Improving an antibody Fv against a bacterial DUF4926 domain-containing protein

The target, possibly one domain of the full protein: MKLLDVVALTEDLPESGLHRGQVGTIVEAYEPGVFEVEFSDLTGKAYAIETLNASQLMTLYHQPIGEKTLLV

The starting antibody: VH: QVQLQQSGDDLVKPGASVKLSCKASGYTFTGNRMDWIKQRPGQGLEWIGRILTKSGRTYYNEIFKGKATLTVDISSSTAYIQLSSLSSEDSAVYFCARLEPGRTYFDYWGQGTSVTVSS VL: DIQMTQSPASLSASVGETVTITCRTSGDIYTSLAWYQQKQGKSPQLLVYNINNLADGVPSRFSGSGSVTQYTLKISSLQPEDFGNYYCQHDFRIESTFGGGTKVEIK

This is the structural model for those sequences.
């Protein structure tokens, strides 16, 4: 999981009202496993940014890859 | 020992541009965010925008889009705001303020820079 | 966009009185509410963060409360150094917004 990866929330964020399944992009990488995630609508307009742990995120893949990790 | 040291006050002419600086010390600059806040004389606080100091990605209050441009120079741990096409409504004190990742409040503020747009 | 309305715009009080300042929002901001004090000619200083947590060095006569769309800063037993301007602020999602401010003056 790295800068510019596309990710989804694996859980609701009750403190900000975001929901499991919402899709974002990693826009900053801080300490290991801590990321800034920008959530955008379908027009590309950002509507939220959140500091999140890798455990709250899953990497999304749009095509098959040969080195896919089954555990996140 | 966290400090945000802002550049000196400016007197500028209408239609010109000005670039203000905010030098950070006492913490890891690239592990944080920097926001800018405007205060006109006798008025309240207005949020201008935010810059992620590592990537340089910016987020603006809609009313300041086209007026303000936020940048950083990582090598000098300095954040900048450029104000363009100055008018009397831009005469104000401009503050920088630190926002730590995952937090929603400003724990350290610069001393402010006064910009006066002459008529 | 979540709007903030801070009230009152000004109040007059004597040393030793208890005052409250209210901030209302147009939508739920969850825990992203802070309060700042600003003396004339100075930078704002953080008083309260995440609704009800006092910043370091802030006297216990300050307290924050509220939830969802209504938030309160209470100053118990006003001291001479407490006169000045107070602002609420939220940082919900992308945007940060300040309330209009409350000037606390000597009666």
């Amino acid at each position: 999981m790295k800068l510019l990866d596309v990710v989804a929330l694996t859980e609701d964020l009750p403190e900000s009202g975001l929901h499991r399944g919402q899709v974002g992009t990693i826009v900053e990488a801080y300490e290991p496993g801590v990321f800034e995630v920008e959530f955008s609508d379908l027009t590309g307009k950002a509507y939220a940014i959140e500091t999140l742990n890798a455990s709250q995120l899953m990497t999304l893949y749009h095509q098959p890859i040969g080195e896919k990790t089954l555990l996140v | 020992q966290v400090q945000l040291q802002q550049s000196g006050d400016d007197l500028v002419k209408p239609g010109a541009s000005v670039k203000l600086s905010c030098k950070a010390s006492g913490y890891t600059f690239t592990g944080n965010r920097m926001d800018w806040i405007k205060q006109r004389p006798g008025q309240g606080l207005e949020w201008i925008g935010r810059i992620l100091t590592k990537s340089g990605r910016t987020y603006y209050n809609e009313i300041f889009k086209g007026k303000a441009t936020l940048t950083v120079d990582i090598s000098s741990s300095t954040a900048y705001i450029q104000l363009s096409s100055l008018s009397s409504e831009d005469s104000a004190v401009y503050f920088c303020a630190r926002l730590e990742p995952g937090r929603t409040y400003f724990d350290y503020w610069g001393q402010g820079t006064s910009v006066t747009v002459s008529s | 966009d979540i709007q903030m309305t801070q009230s009152p715009a000004s109040l007059s009080a004597s040393v030793g009185e208890t005052v409250t300042i209210t901030c209302r929002t147009s939508g739920d901001i969850y825990t992203s509410l802070a309060w700042y004090q600003q003396k004339q000619g100075k930078s704002p200083q953080l008083l309260v963060y995440n609704i009800n947590n006092l910043a370091d060095g802030v006297p216990s006569r300050f307290s924050g409360s509220g939830s969802v769309t209504q938030y309160t800063l209470k100053i118990s037993s006003l001291q001479p150094e407490d006169f000045g301007n107070y602002y609420c602020q939220h940082d919900f999602r992308i945007e940060s917004t300040f309330g209009g401010g409350t000037k606390v003056e000597i009666k």

The site spans a helix and adjoining loop at target Pro14 to Leu18, and a surface made mostly of strands. That surface mixes acidic Glu28, Glu36 and Glu38 with Val27, Tyr30 and the stretch from Ala46 to Thr51. All structures and binding outcomes described here come from computation rather than experiment. Antibody residues are marked VH or VL, and all others belong to the target. Numbering runs sequentially along each chain, without an antibody scheme.

Step 1. The swaps are VH Tyr59Gln, VL Tyr30Lys and VL Ile94Met. VH Tyr59, in CDR-H2, hydrogen-bonds to Glu38 and rests against it and Ile49. VL Tyr30, in CDR-L1, covers Pro14 to Gly17, and VL Ile94, in CDR-L3, lies along Ala46 to Ile49. The variant ranks worse than the start, which remains the current lead. VH Gln59 makes no lasting contact, VL Lys30 reaches only Glu15, and VL Met94 shifts toward Glu38. Losing the broad aromatic surfaces may be the cost.

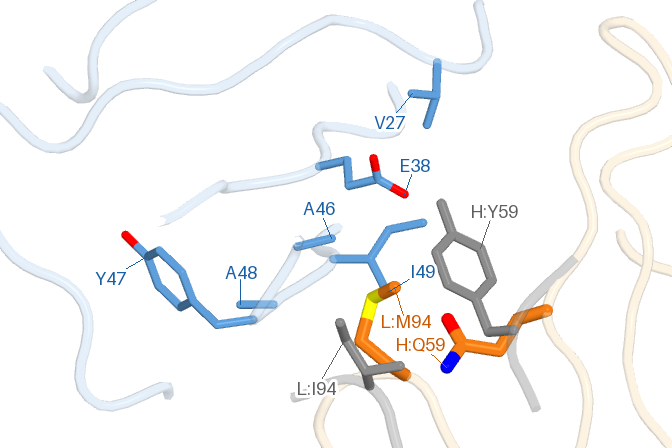
VL Ile94Met and VH Tyr59Gln near target Glu38 and Ala46 to Ile49, with old side chains gray, new ones orange and target residues blue. Each close-up shows one of several predicted models, with close polar atoms joined by dashes; only those that persist from model to model count as bonds in the text.

Step 2. VH Leu52Met changes a CDR-H2 residue that leans on Glu28, while VL Tyr30Leu and VL Ile94Met alter the contacts with the helix and Ala46 to Ile49. This set is expected to reduce affinity sharply. No reliable bound arrangement emerges, so contacts cannot explain the loss.

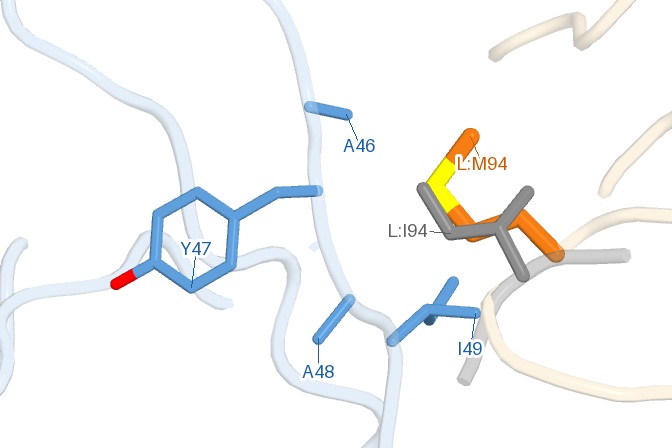
VL Ile94Met beside target Ala46 to Ile49.

Step 3. VH Lys54Gly is paired with VL Tyr30Arg. The CDR-H2 lysine hydrogen-bonds to the Ala29 backbone and, through its own backbone, to Glu28. The tyrosine covers the helix. The pair is expected to help and is carried forward. VH Gly54 keeps the Glu28 bond, VL Arg30 bonds to the Pro14 backbone and lies against Glu15, and the VL Thr31 backbone gains a bond to Glu15. Arginine plausibly suits this acidic spot and glycine may relax its loop, but their shares cannot be separated.

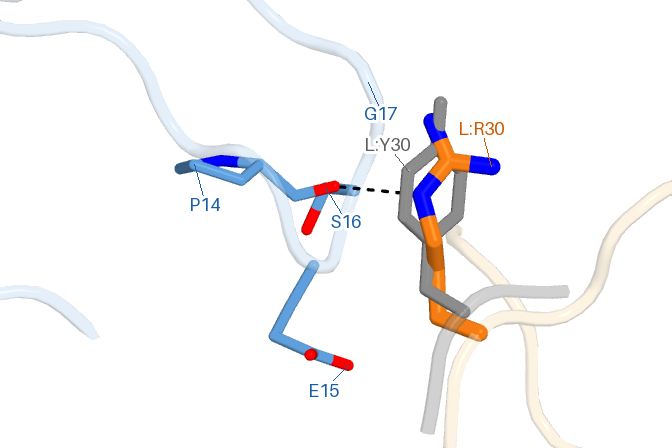
VL Tyr30Arg beside target Pro14 to Gly17.

Step 4. VH Gly54His adds a side chain where the backbone alone holds Glu28. It ranks worse than the current lead. That bond survives, but a backbone bond between VL Arg93 and Ile49 disappears. The loop may prefer glycine's flexibility, though local contacts do not show why.

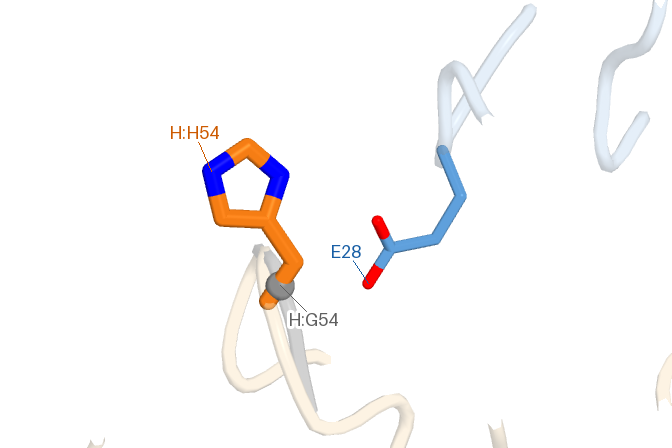
VH Gly54His beside target Glu28.

Step 5. VH Arg50Lys changes a CDR-H2 residue that grazes Ile49, and VL Phe92Ser removes a CDR-L3 ring resting on Ser16. Predicted affinity is about unchanged, and the current lead stays. VH Lys50 still grazes Ile49, while VL Ser92 loses steady contact. Elsewhere, the salt bridge from VH Arg33 to Glu36 goes and the VH Thr53 backbone bonds to Glu28, so losses and gains may cancel.

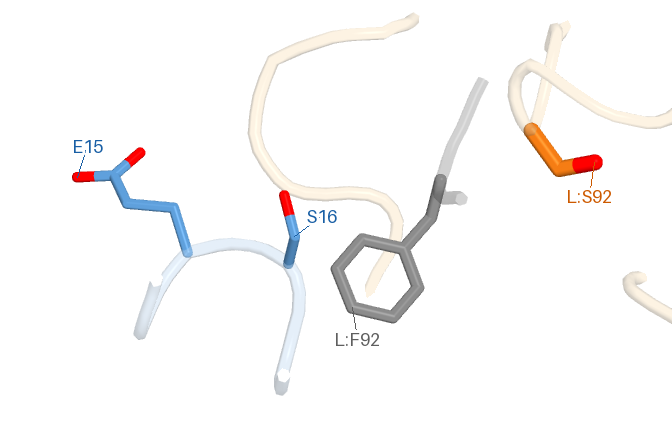
VL Phe92Ser near target Glu15 and Ser16.

Step 6. VH Gly54Arg, at the backbone bond to Glu28, comes with VL Arg93Tyr. VL Arg93, in CDR-L3, bonds to the backbones of Ser16, Gly17 and Ile49 and touches Ala48. The result ranks far worse, with no dependable model of the complex. Tyrosine may fail to link the helix and strand, or the VH loop may resist a large side chain.

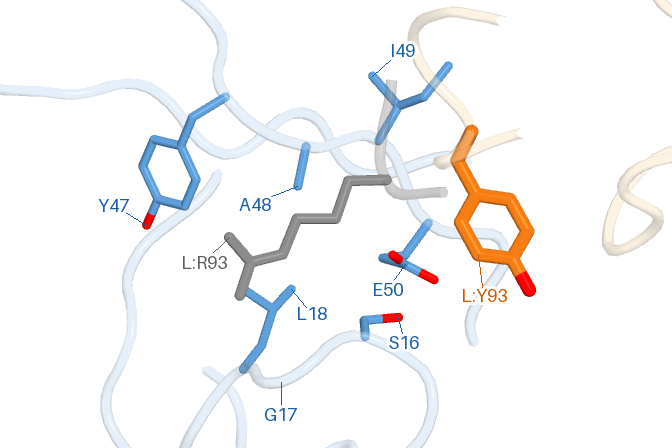
VL Arg93Tyr laid onto the earlier design's pose, near target Ser16 to Leu18 and Tyr47 to Glu50.

Step 7. VH Leu52Ile and VH Arg57Glu both alter CDR-H2. The leucine sits against Val27 and Glu28, while the arginine touches Val27 and forms a salt bridge with Glu38. Together they are expected to hurt badly. The antibody cannot be placed with confidence. Repulsion from Glu38 is a plausible cause, as is the different branching of isoleucine.

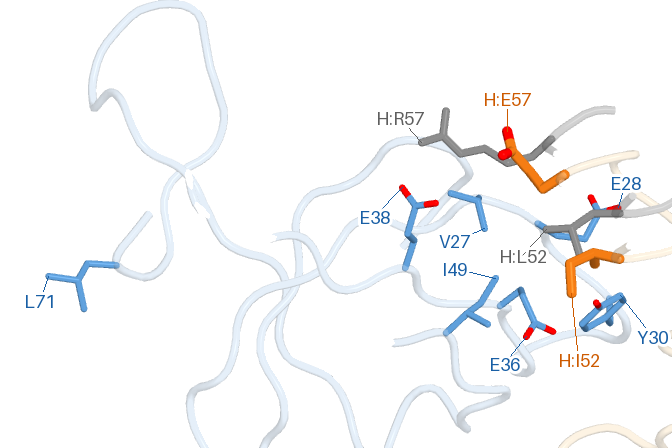
VH Leu52Ile and VH Arg57Glu near target Val27, Glu28, Glu36 and Glu38.

Step 8. VH Arg57Val alone replaces the same partner of Val27 and Glu38. It ranks about level with the current lead and is not kept. Valine only brushes Val27, and VH Leu52 gains contact with Glu36. The salt bridge therefore appears dispensable.

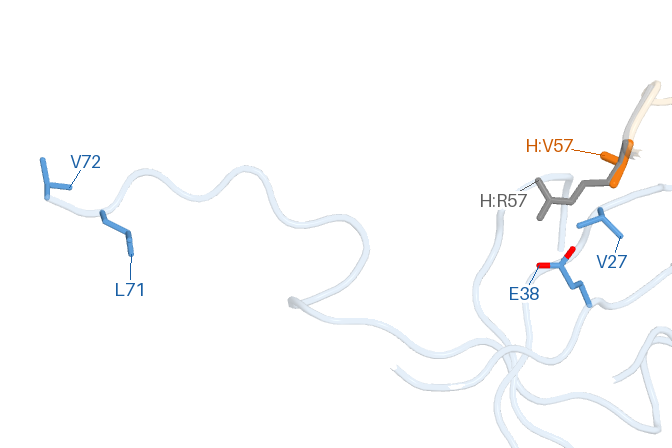
VH Arg57Val near target Val27 and Glu38.

Step 9. VH Gly31Lys lengthens a CDR-H1 residue that scarcely reaches target Tyr30. The swap is expected to enhance affinity and joins the current lead. Lysine lies against target Tyr30 and hydrogen-bonds to its backbone, while VH Leu52 picks up Glu36. The long side chain probably helps by reaching underused surface, and its charge suits an acidic site.

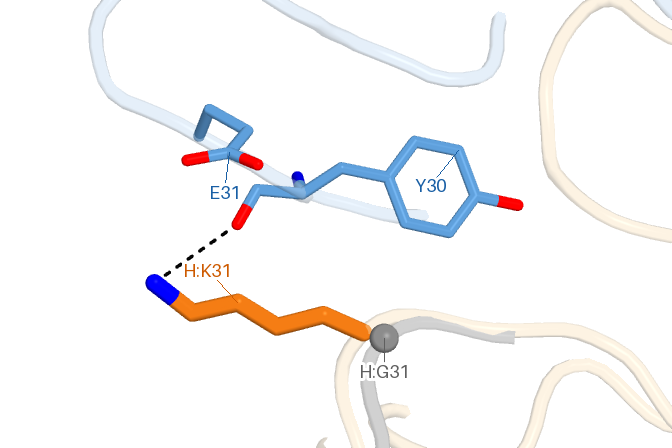
VH Gly31Lys beside target Tyr30 and Glu31.

Step 10. VH Tyr59Gln, VL Arg30Asn and VL Arg93Thr introduce smaller polar residues. The old ones respectively hold Glu38 and Ile49, Pro14 and Glu15, and the span from Ser16 and Gly17 across to Ile49. Predicted affinity falls steeply, and the binding geometry is uncertain. The shorter side chains may not reach their partners.

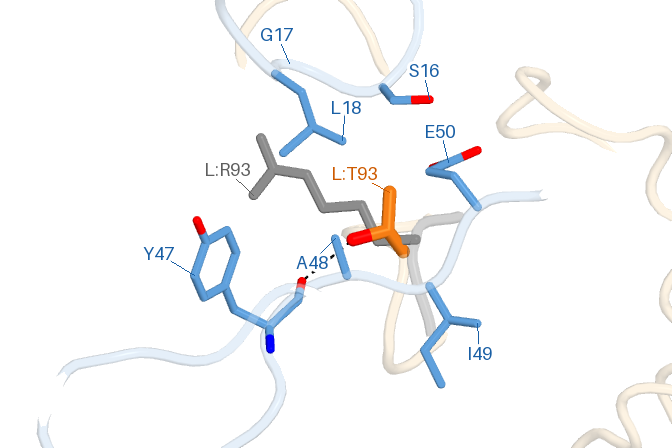
VL Arg93Thr near target Ser16 to Leu18 and Tyr47 to Glu50.

Step 11. VH Arg57Asp replaces the salt bridge partner of Glu38, and VL Arg30Pro replaces the hydrogen-bond donor to Pro14. This design ranks far worse. Aspartate puts negative charge near Glu38, while proline touches Glu15 but loses the Pro14 bond. Since valine is tolerated at VH 57, repulsion or the proline is a likelier cause than the missing salt bridge.

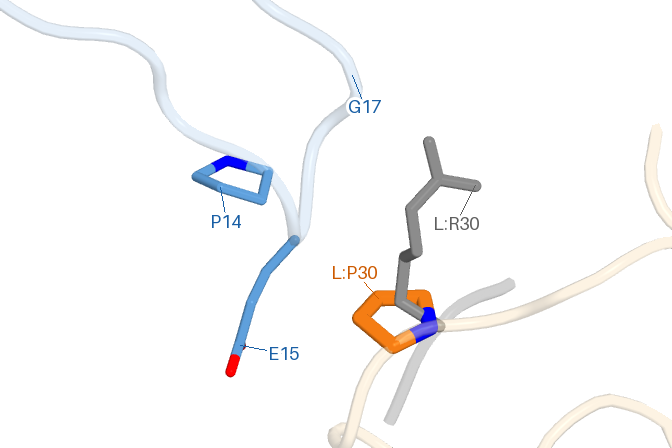
VL Arg30Pro near target Pro14, Glu15 and Gly17.

Step 12. VH Tyr59Thr changes the ring on Glu38 and Ile49, while VL Arg30His and VL Phe92His change the contacts with Pro14 to Ser16. A large loss of affinity is expected. VH Thr59 hardly reaches Glu38, VL His30 keeps only Glu15, and VL His92 just skims Glu15. VH Arg33 also loses its salt bridge and VL Thr31 its bonds to Glu15, suggesting that both patches loosen.

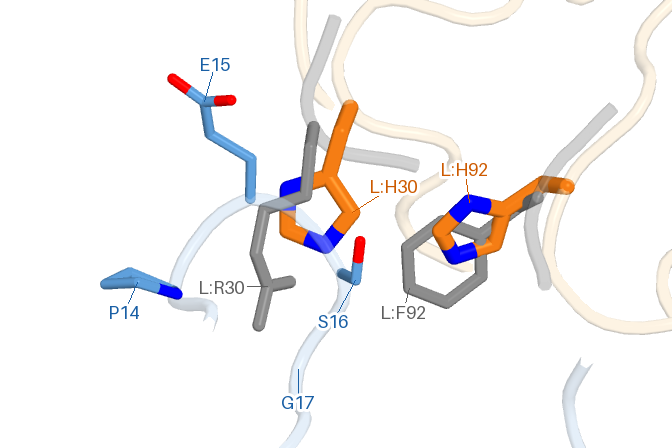
VL Arg30His and VL Phe92His beside target Pro14 to Gly17.

Step 13. VH Leu52Trp enlarges the residue against Val27, Glu28 and Glu36. With it, VH Tyr59Phe removes the hydroxyl at Glu38, and VL Arg30Gly removes the side chain at Pro14 and Glu15. The combination is expected to hurt greatly. Tryptophan adds contact with Ile49, but phenylalanine barely meets the target, glycine disengages, and the salt bridges to Glu36 and Glu38 break. The bulky ring may displace its neighbors, though no swap is isolated.

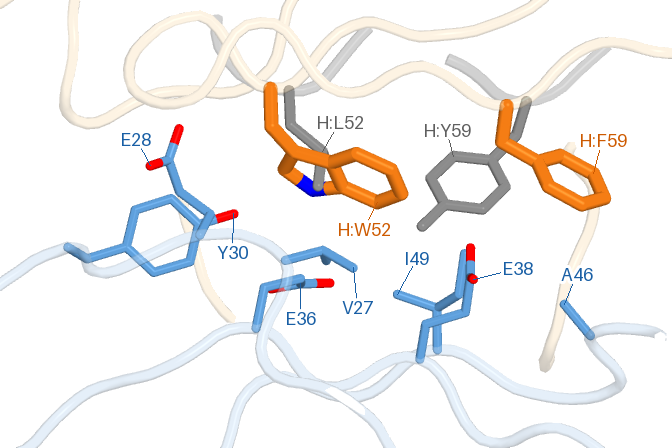
VH Leu52Trp and VH Tyr59Phe near target Val27, Glu28, Glu36, Glu38 and Ile49.

Step 14. VH Leu52Gln alone puts a polar group where leucine meets Val27, Glu28 and Glu36. It ranks far worse. Glutamine trades that packing for a hydrogen bond to target Tyr30, and VL contacts with Glu15 and Ile49 are lost. The new bond apparently cannot replace a nonpolar fit.

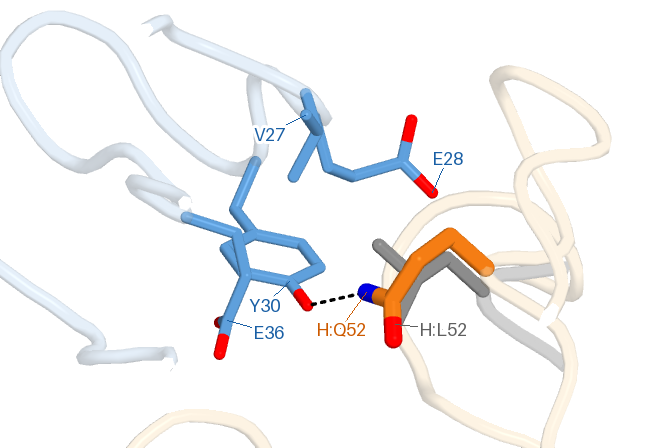
VH Leu52Gln near target Val27, Glu28, Tyr30 and Glu36.

Step 15. VH Ser55Gly trims a CDR-H2 residue that bonds to the Val27 backbone and holds Glu28 through both side chain and backbone. Little change in affinity is expected, and serine stays. Only the backbone bond to Glu28 remains, so the hydroxyl seems to offer little net benefit.

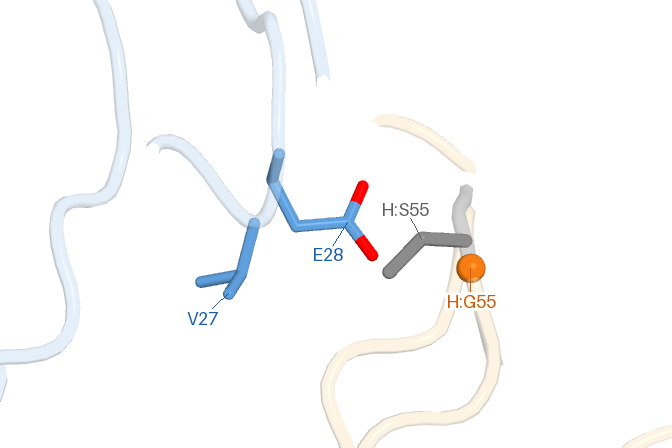
VH Ser55Gly beside target Val27 and Glu28.

Step 16. VH Leu52Ala shortens the side chain on Val27, Glu28 and Glu36 while keeping it nonpolar. This is expected to reduce affinity substantially. Alanine touches only Glu28, and VL again loses contacts with Glu15 and Ile49. Size evidently matters alongside polarity, perhaps because leucine helps seat the whole Fv.

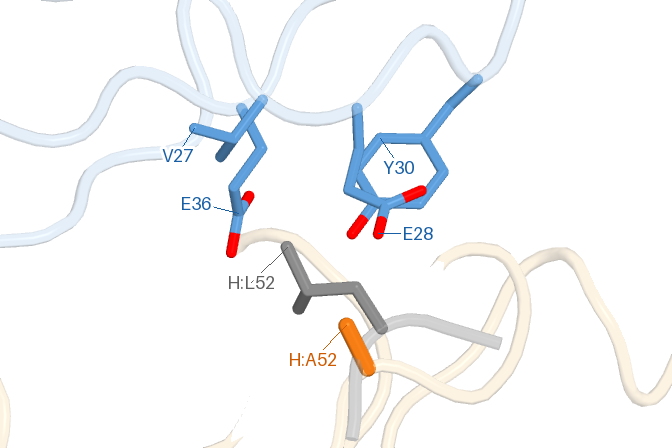
VH Leu52Ala near target Val27, Glu28, Tyr30 and Glu36.

Step 17. The swaps are VH Leu99Gln in CDR-H3, VL Thr31Ser in CDR-L1 and VL Glu95Pro in CDR-L3. Only the threonine has steady target contact, touching Glu15 and bonding to it through side chain and backbone. The trio ranks better and becomes the current lead. Serine keeps the side-chain bond, and the other two still make no steady contact. VL Arg93 shifts from Ala48 and Ile49 to Tyr47, VL Ile94 gains a backbone-to-backbone bond with Tyr47, and VH Arg33 bonds to Thr51. Proline may reshape its loop or help by removing negative charge, but the credit belongs to the set.

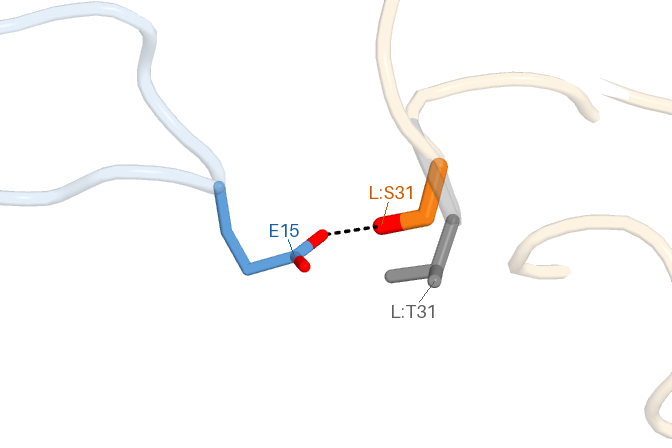
VL Thr31Ser beside target Glu15.

The best design comes from step 17 and ranks far better than the start, with a confidently predicted interface. It carries VH Gly31Lys, VH Lys54Gly, VH Leu99Gln, VL Tyr30Arg, VL Thr31Ser and VL Glu95Pro.

Its sequence: VH: QVQLQQSGDDLVKPGASVKLSCKASGYTFTKNRMDWIKQRPGQGLEWIGRILTGSGRTYYNEIFKGKATLTVDISSSTAYIQLSSLSSEDSAVYFCARQEPGRTYFDYWGQGTSVTVSS VL: DIQMTQSPASLSASVGETVTITCRTSGDIRSSLAWYQQKQGKSPQLLVYNINNLADGVPSRFSGSGSVTQYTLKISSLQPEDFGNYYCQHDFRIPSTFGGGTKVEIK

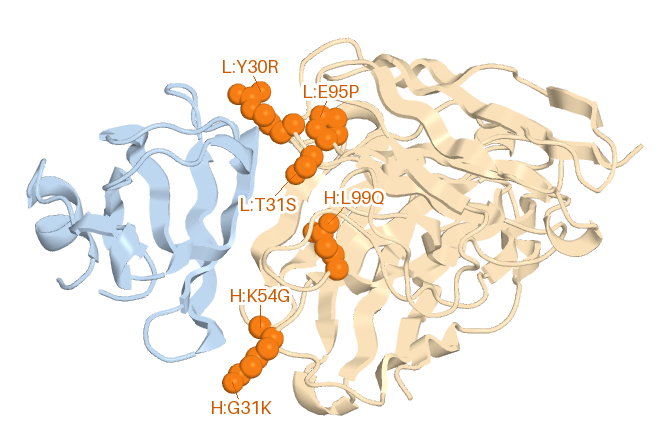
The final complex, with the target pale blue, the antibody pale orange and side chains that differ from the start as orange spheres.

On the target's strands, the predictions favor a medium-sized nonpolar side chain, leucine, at VH 52 against Val27. They also favor a long lysine at VH 31 reaching target Tyr30, and glycine at VH 54. Single swaps support these choices. Combined swaps, which are weaker evidence, favor tyrosine at VH 59 over Glu38 and Ile49, and arginines at VL 30 and VL 93 bonding to backbone around the helix. VL Ile94 along Ala46 to Ala48 is likewise best retained, and VH Gln99, VL Ser31 and VL Pro95 are favored as a group. VH Arg33, VH Pro101 and VH Gly102 also carry the modelled interface around Glu36, Tyr30 and Thr51, but are never varied.

There is some latitude at VH 55 and VH 57, and perhaps at VH 50 and VL 92. The predictions argue against shrinking VH 52 or making it polar and, less directly, against placing an acid at VH 57 beside Glu38 or shortening the side chains at VH 59, VL 30 and VL 93.